# Substitutions in a minibinder against Panagrellus redivivus major sperm protein

Target, major sperm protein: MTSPRGSLRRSFITSTEFSVERRSLVSSYGEAATRAILVERFETKFPTPKNARTSAPPSMTRESFMPLTFPLTGMIEIVPKSSLVFNAPYDDKQLGRLKIMNTSGRAIGFAIKATNTKRLTITPDHGILQPKDSITIAVGCEAFRVGKDVRPDLLIVEWVSVPDGPSPTFRRLWLRQGDGRRKNITVLYNH

Starting binder, 65 residues: MRKDLEKLVNLAFDPDKWRAAERELKRMVKKYPGLADNLLGLFRFINKEINGYDYDDEDLEFLKQ

Modelled complex:
């Protein structure tokens, strides 16, 4: 006799164990209740001022005055495509590899974040890939104690077209200014 | 404000809608400038805790504008 619990997990169905580790409140009450709790707590702590005076005049920054032009961001390929696996024992540092390939005809800037920065190191964690070039990323897994359930981590790969112009140096801000893209790679820890 | 906040929170919970979430955050920062830092803090919290994405200070400064 099995009752389906959380019968539909839209964006998380293709993800492995990651959706379970995200928050304890969601596992207890579900996402809708958790969202309502966060809204209520925010309004309680930061009530909307009765005096609706705006205190911030419009400000012009150099970024807003001199916009960059971003071509449409092309595709990349990542190997492994979905999961990077480490194996026990975890009593010494291990090294994994993630390959990023720019399969498009335009240069891209990329950056990588890890959800567990104490355990995972990423080298390099950003750069520029010319058309058809690739780079191998070293993913270090620091030693850690396996005392109980070892939850998966994520590597979040972000990329964007290099904007038109002379600067070849990657700027993280491009991910927000341009047509930034994201892909998650799960980090699994076999016992 | 509740309606706006509900929309922002709903978008931020969905990792596939991160662009729409950022756009809604920018709109709310302009609509409620006295709460801008608080809205950015909530947004960062949700993204870190729900999706594992930790916005850095440079990202948040861009979204504040």
């Amino acid at each position: 006799m099995t009752s389906p619990r959380g019968s539909l997990r839209r964006s998380f169905i293709t993800s492995t164990e990651f959706s379970v580790e995200r928050r304890s409140l969601v596992s207890s009450y579900g996402e809708a209740a958790t969202r309502a709790i966060l809204v209520e707590r925010f309004e309680t702590k930061f009530p909307t001022p009765k005096n609706a005076r705006t205190s911030a005049p419009p400000s012009m920054t150099r970024e807003s005055f001199m916009p960059l032009t971003f071509p449409l961001t092309g595709m990349i390929e990542i190997v492994p495509k979905s999961s990077l696996v480490f194996n026990a024992p975890y009593d010494d540092k291990q090294l994994g590899r993630l390959k990023i390939m720019n399969t498009s005809g335009r240069a891209i800037g990329f950056a990588i974040k890890a959800t567990n920065t104490k355990r995972l190191t990423i080298t390099p964690d950003h750069g520029i890939l010319q058309p058809k070039d690739s780079i191998t990323i070293a993913v270090g897994c620091e030693a850690f104690r396996v005392g109980k359930d070892v939850r998966p981590d994520l590597l979040i790969v972000e990329w964007v077209s290099v904007p038109d112009g002379p600067s070849p140096t990657f700027r993280r801000l491009w991910l927000r200014q341009g047509d930034g893209r994201r892909k998650n790679i799960t980090v699994l820890y076999n016992h | 404000m509740r309606k706006d906040l509900e929309k922002l929170v709903n978008l931020a919970f969905d990792p596939d809608k991160w662009r729409a979430a950022e756009r809604e955050l920018k709109r709310m920062v302009k609509k409620y400038p006295g709460l801008a830092d608080n809205l950015l803090g909530l947004f960062r919290f949700i993204n870190k805790e729900i999706n594992g994405y930790d916005y850095d200070d440079e990202d948040l400064e861009f979204l504040k504008q």

Every structure and binding outcome here comes from computation rather than experiment.

## Helices 3 and 4

For the L40->V, D59->E variant, the predicted binding affinity improves greatly over the starting binder. Binder position 40, in helix 3, has no stable target contact with either side chain. In helix 4, D59 forms salt bridges with target R172 and R176, and the longer E59 keeps them while also lying against both arginines.

The pose shifts: binder F45 meets target L38 and binder E58 meets target L173, while several contacts drop away, including the salt bridge from binder E22 to target R182. Glutamate's extra reach may suit the arginines, but the substitutions are not tested apart. Both carry forward in the new reference, the best design so far.

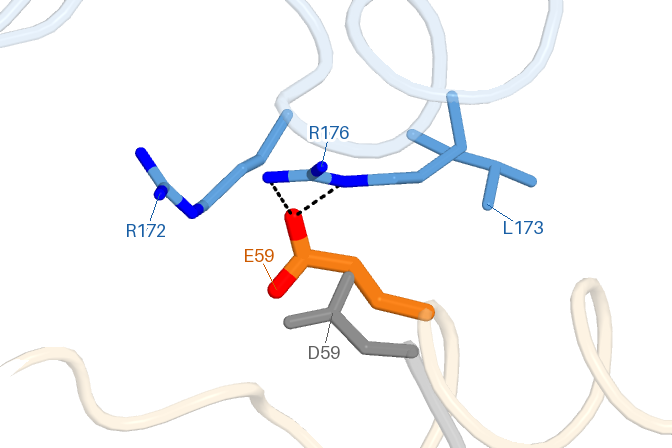
D59->E beside target R172, L173 and R176, with the old side chain gray, the new one orange and target residues blue. These views use one predicted model apiece and draw its polar contacts as dashes; some don't hold up in repeat predictions, and the text doesn't count them.

Introduced into this binder, D37->E is a predicted setback for binding. Binder D37, in helix 3, has no lasting target contact here, and E37 only grazes target L8. Elsewhere, binder M1 leaves target F42. These small changes do not clearly explain the decline, and D37 stays.

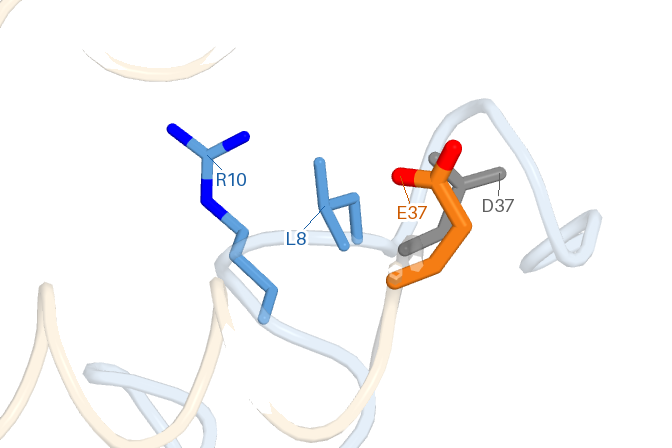
D37->E with target L8 and R10.

Carrying K48->I, the binder is predicted to bind the target more readily. Neither side chain at this helix 3 position holds a target contact. Binder E22 also stops resting against target R176, and binder L35 leaves target F46, so the contacts do not account for the gain. This variant becomes the reference.

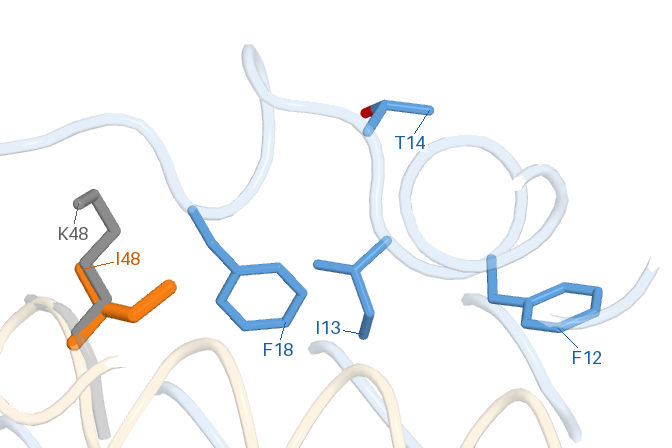
K48->I with target F12, I13, T14 and F18.

## Helix 2, helix 3 and the Y53 loop

With W18->Y and Y53->E, the modelled association with the target seems to deteriorate sharply. No reliable pose emerges, so only the old contacts can be read. Binder W18, in helix 2, lies against target R182. Binder Y53 reaches from a loop to target K113, I156, E158 and R182, and hydrogen bonds with target E158, R172 and R176.

Glutamate removes that ring and could bring negative charge close to target E158. This is a plausible cause, although the smaller ring at binder position 18 may contribute. Neither substitution is kept.

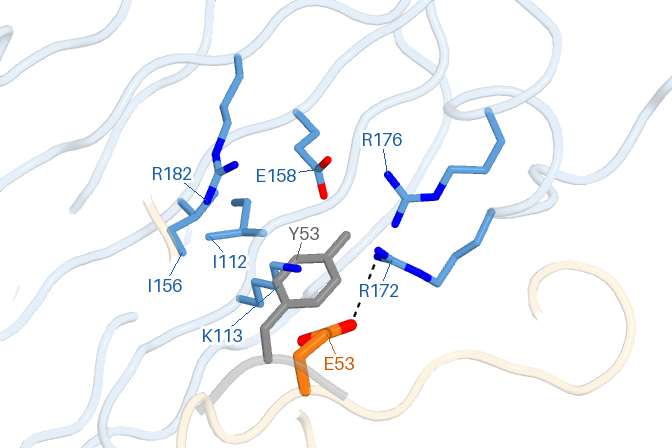
Y53->E with target I112, K113, I156, E158, R172, R176 and R182.

In the presence of L39->M and D54->H, predicted binding appears diminished. Binder M39, in helix 3, touches target F42 just as leucine does. In the loop, binder D54 makes a backbone hydrogen bond to target K113, whereas H54 only brushes that residue. A side chain can influence how its backbone sits, so histidine may disturb the loop, though a cost from the more flexible methionine is also possible. The reference is unchanged.

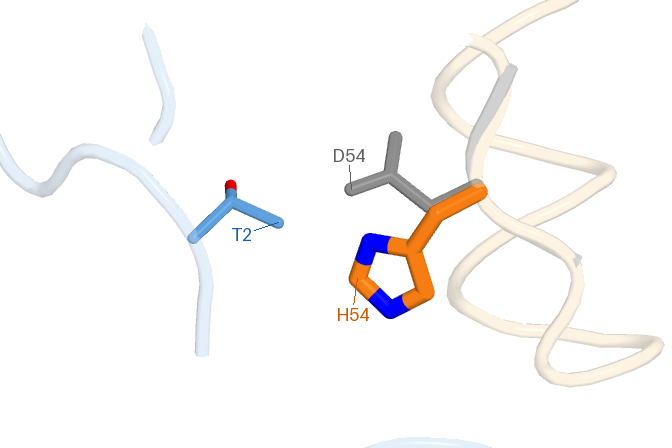
D54->H with target T2.

Adding W18->Q and L42->V to the binder should make binding weaker. Binder Q18 still meets target R182, but without tryptophan's broad face. In helix 3, binder L42 touches target F18 and F42, while the shorter V42 reaches only the latter.

Binder F45 gains target R22, but binder Y53 loses its hold on target R182 and binder L5 leaves target E43. Reduced nonpolar surface at either substituted position could explain the result, and both are dropped.

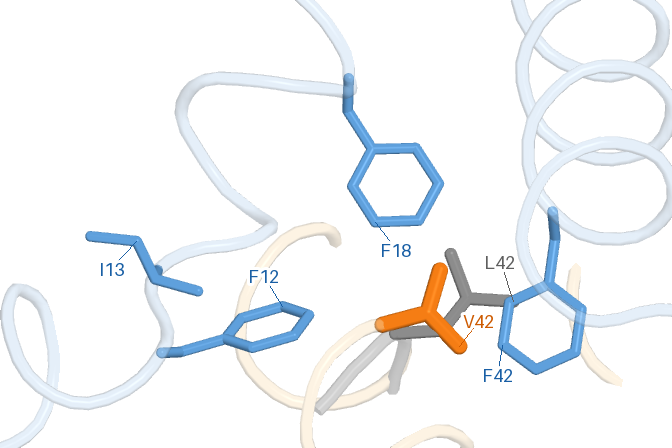
L42->V with target F12, I13, F18 and F42.

## Helix 4 and binder position 37

For the D37->E, F62->I variant, the computed binding affinity declines steeply. In the current reference, binder D37 rests against target F12, a contact that E37 lacks. Binder F62, in helix 4, sits among target F65, L173, R176 and Q177. Isoleucine keeps the others but misses target F65, which binder Q65 also loses.

An aromatic ring probably spans this patch better than a short branched chain. However, D37->E is already unfavorable alone in an earlier reference, so the decline cannot be assigned wholly to isoleucine. Neither carries forward.

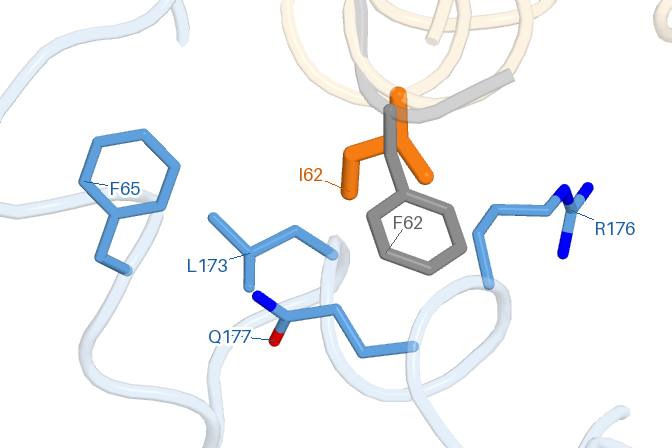
F62->I with target F65, L173, R176 and Q177.

Introduced alone, F62->Y is predicted to be a roughly neutral change for binding. Binder Y62 retains the contacts with target F65, L173, R176 and Q177, and its hydroxyl finds no new partner. This fits the idea that the ring is the useful feature. The reference keeps F62.

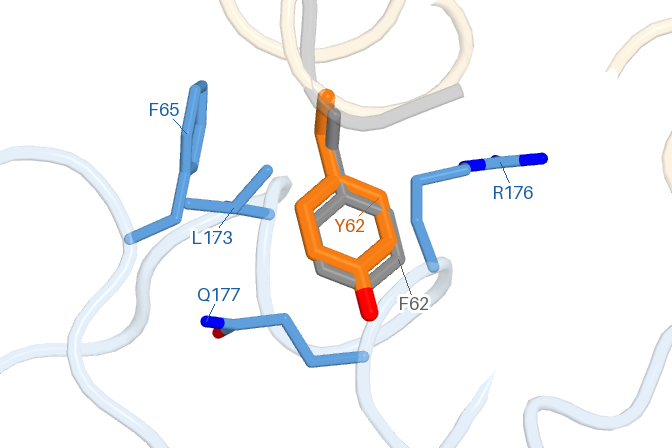
F62->Y with target F65, L173, R176 and Q177.

## The N-terminus and neighbors of the target's D179 loop

With M1->D and R2->I in place, the binder is expected to bind the target about as before. Binder M1 touches target T48, while D1 has no stable partner. Binder R2, in helix 1, lies against target V39 and E43, making a salt bridge and a backbone hydrogen bond with the glutamate. Isoleucine keeps only the V39 contact.

The pose shifts, and binder L5 and L42 lose target E43 and F18, respectively. That so much changes at little predicted cost suggests the N-terminal salt bridge is dispensable. The reference stands.

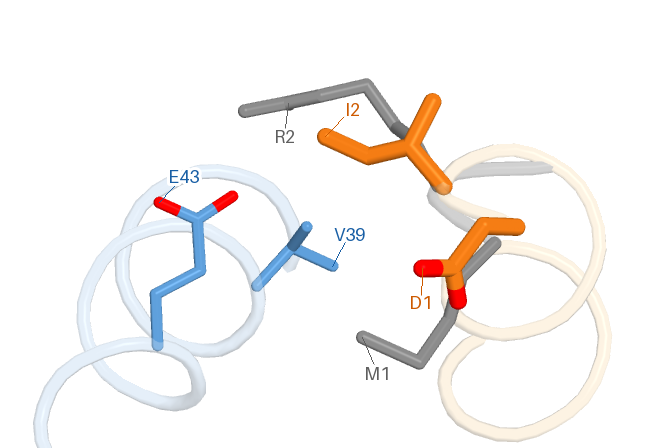
R2->I and M1->D with target V39 and E43, the old binder laid onto the new pose.

With R19->A and D37->N, the modelled association seems to hold. Binder R19, in helix 2, forms a salt bridge with target D179 and a hydrogen bond to the backbone of target G180, but also sits near the like-charged target R181. Alanine gives up attraction and repulsion together, which may roughly cancel.

Binder N37 loses target F12, while binder G34 and L35 gain contacts with target A52 that could also compensate. Neither substitution is adopted.

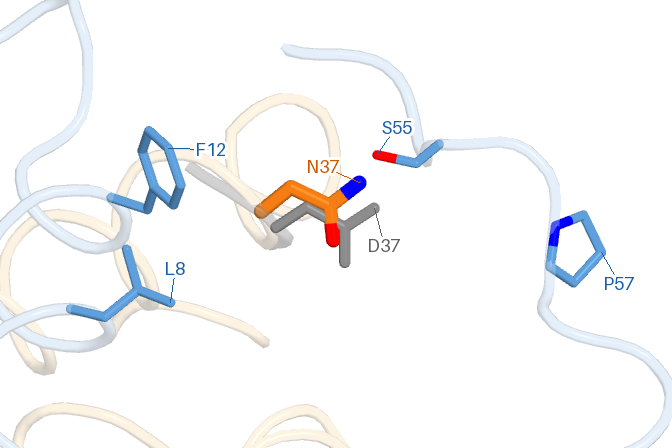
D37->N with target L8, F12, S55 and P57.

In the presence of R19->K and N51->H, predicted binding appears enhanced. Binder K19 preserves arginine's interactions with target D179 and G180, and remains close to target R181. In helix 3, binder N51 skims target T115, and H51 also lightly touches target I156. Binder E22 settles against target R176 again, although this also happens in variants that bring no gain.

Lysine may fit the charged loop better, or histidine may add useful surface; these modest differences do not settle which. Both substitutions enter the reference.

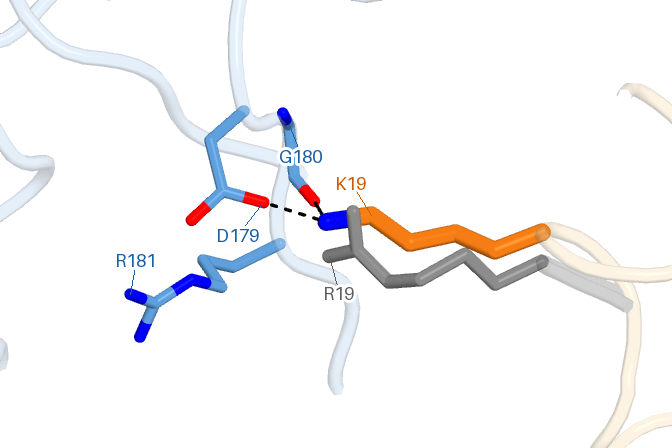
R19->K with target D179, G180 and R181.

## Contacts along the target's helices

Adding F45->N and E58->R to the binder should make binding much weaker. The variant has no dependable pose. In the reference, binder F45 in helix 3 covers target L38, and binder E58 in helix 4 forms a salt bridge with target R171 while touching target L173. Asparagine is a poor match for a nonpolar leucine, and arginine would replace attraction with repulsion. Either could cause the decline, and neither is kept.

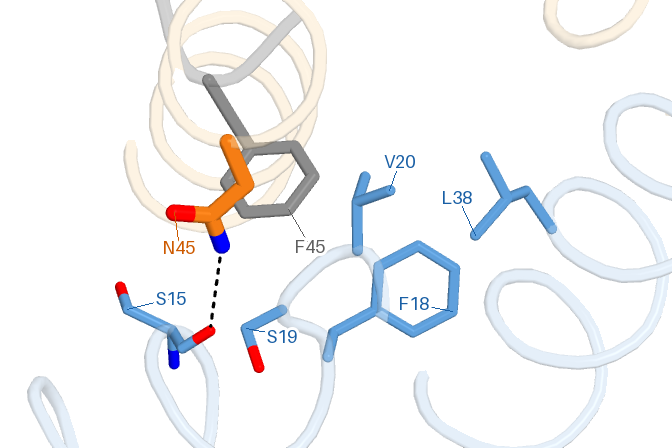
F45->N with target S15, F18, S19, V20 and L38.

For the M1->L, R2->Q variant, the predicted binding affinity holds about steady. Binder L1 gives up methionine's contacts with target F42 and T48. Binder Q2 only grazes target V39 and loses arginine's interactions with target E43. As with the earlier N-terminal pair, these contacts seem to contribute little. The reference keeps M1 and R2.

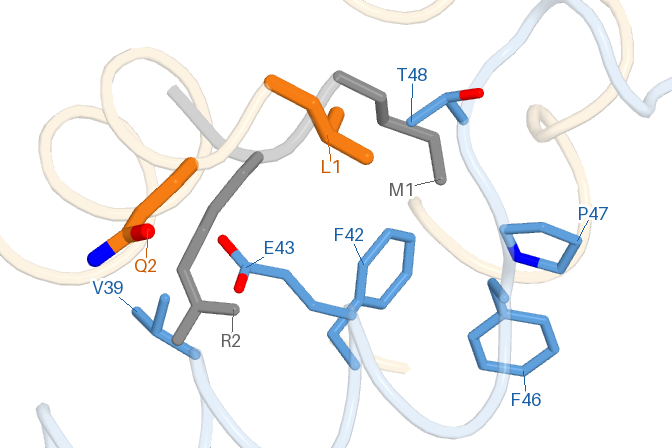
M1->L and R2->Q with target V39, F42, E43, F46, P47 and T48.

Introduced together, E22->W and E59->W are a major predicted setback for binding. The variant cannot be placed on the target with confidence. In the reference, binder E22 in helix 2 pairs with target R176, and binder E59 with target R172 and R176. Tryptophan can stack against arginine, but these substitutions remove the complementary charges and add considerable bulk, probably more than the site tolerates. Both glutamates stay.

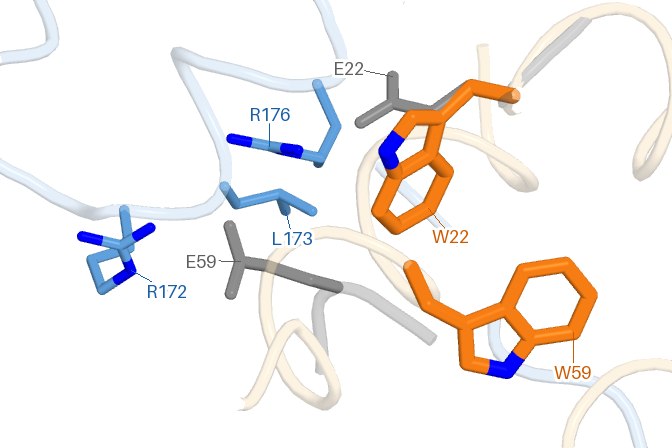
E59->W and E22->W with target R172, L173 and R176, the variant laid onto the reference pose.

Bearing E22->R and L39->V, the binder is expected to bind the target far less readily. Its pose is too uncertain to show new contacts. Arginine at binder position 22 would face target R176 with a like charge in place of a salt bridge. Valine at binder position 39 has less reach than leucine toward target F42. Their effects cannot be separated, and both are discarded.

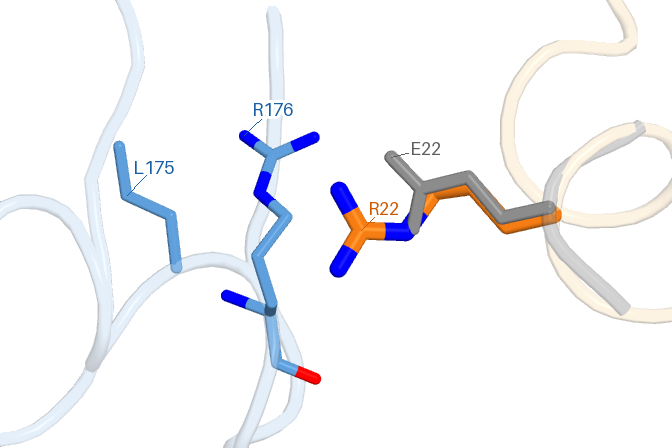
E22->R with target L175 and R176, the variant laid onto the reference pose.

With E22->R and Y53->W, the modelled association seems to deteriorate severely. Again there is no trustworthy pose. Besides the charge reversal near target R176, tryptophan enlarges the ring at binder position 53 and removes the hydroxyl available for hydrogen bonding with target E158, R172 and R176. Every variant replacing binder E22 or Y53 fares much worse, but each includes another substitution, so their importance remains an inference. The reference is retained.

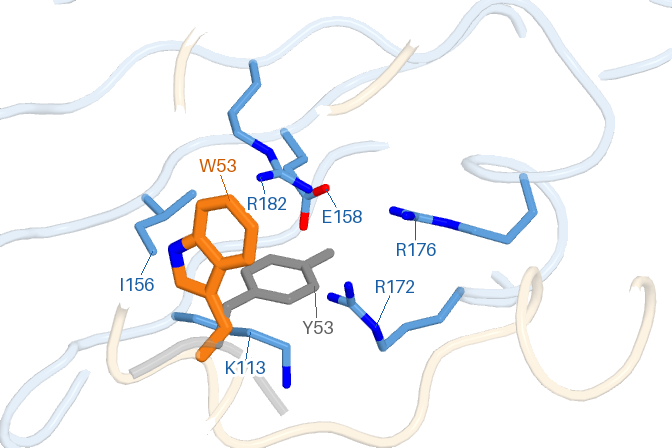
Y53->W with target K113, I156, E158, R172, R176 and R182, the variant laid onto the reference pose.

## The resulting interface

The best design carries L40->V, D59->E, K48->I, R19->K and N51->H. It has a confidently modelled interface and is predicted to bind far better than the starting binder.

Final binder: MRKDLEKLVNLAFDPDKWKAAERELKRMVKKYPGLADNLVGLFRFINIEIHGYDYDDEELEFLKQ

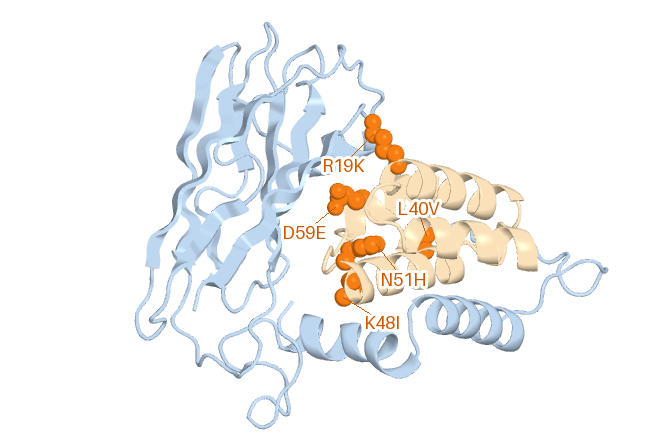
The whole final complex, with the target pale blue, the binder pale orange and side chains that differ from the start as orange spheres.

The predictions favor acidic side chains facing target R171, R172 and R176, supplied by binder E58, E59 and E22. Nearby, they favor tyrosine at binder position 53, combining a ring with hydrogen bonding, and D54 beside it. Binder position 62 accepts phenylalanine or tyrosine, and W18 offers a broad surface to target R182.

Along the target helix bearing L38 and F42, the predictions favor nonpolar coverage from binder L39, L42 and F45. Binder L5, V9, F13 and I46 also line this helix but are untested. Binder V40, I48, K19 and H51 are worth retaining, though only I48 is tested alone and its benefit is unexplained. Binder positions 1 and 2 tolerate change.

The changes to avoid, mostly inferred from paired substitutions, are positive charge or bulky rings in place of the binder's arginine-facing glutamates, replacement of its Y53, smaller side chains at its nonpolar contacts, and glutamate at its position 37.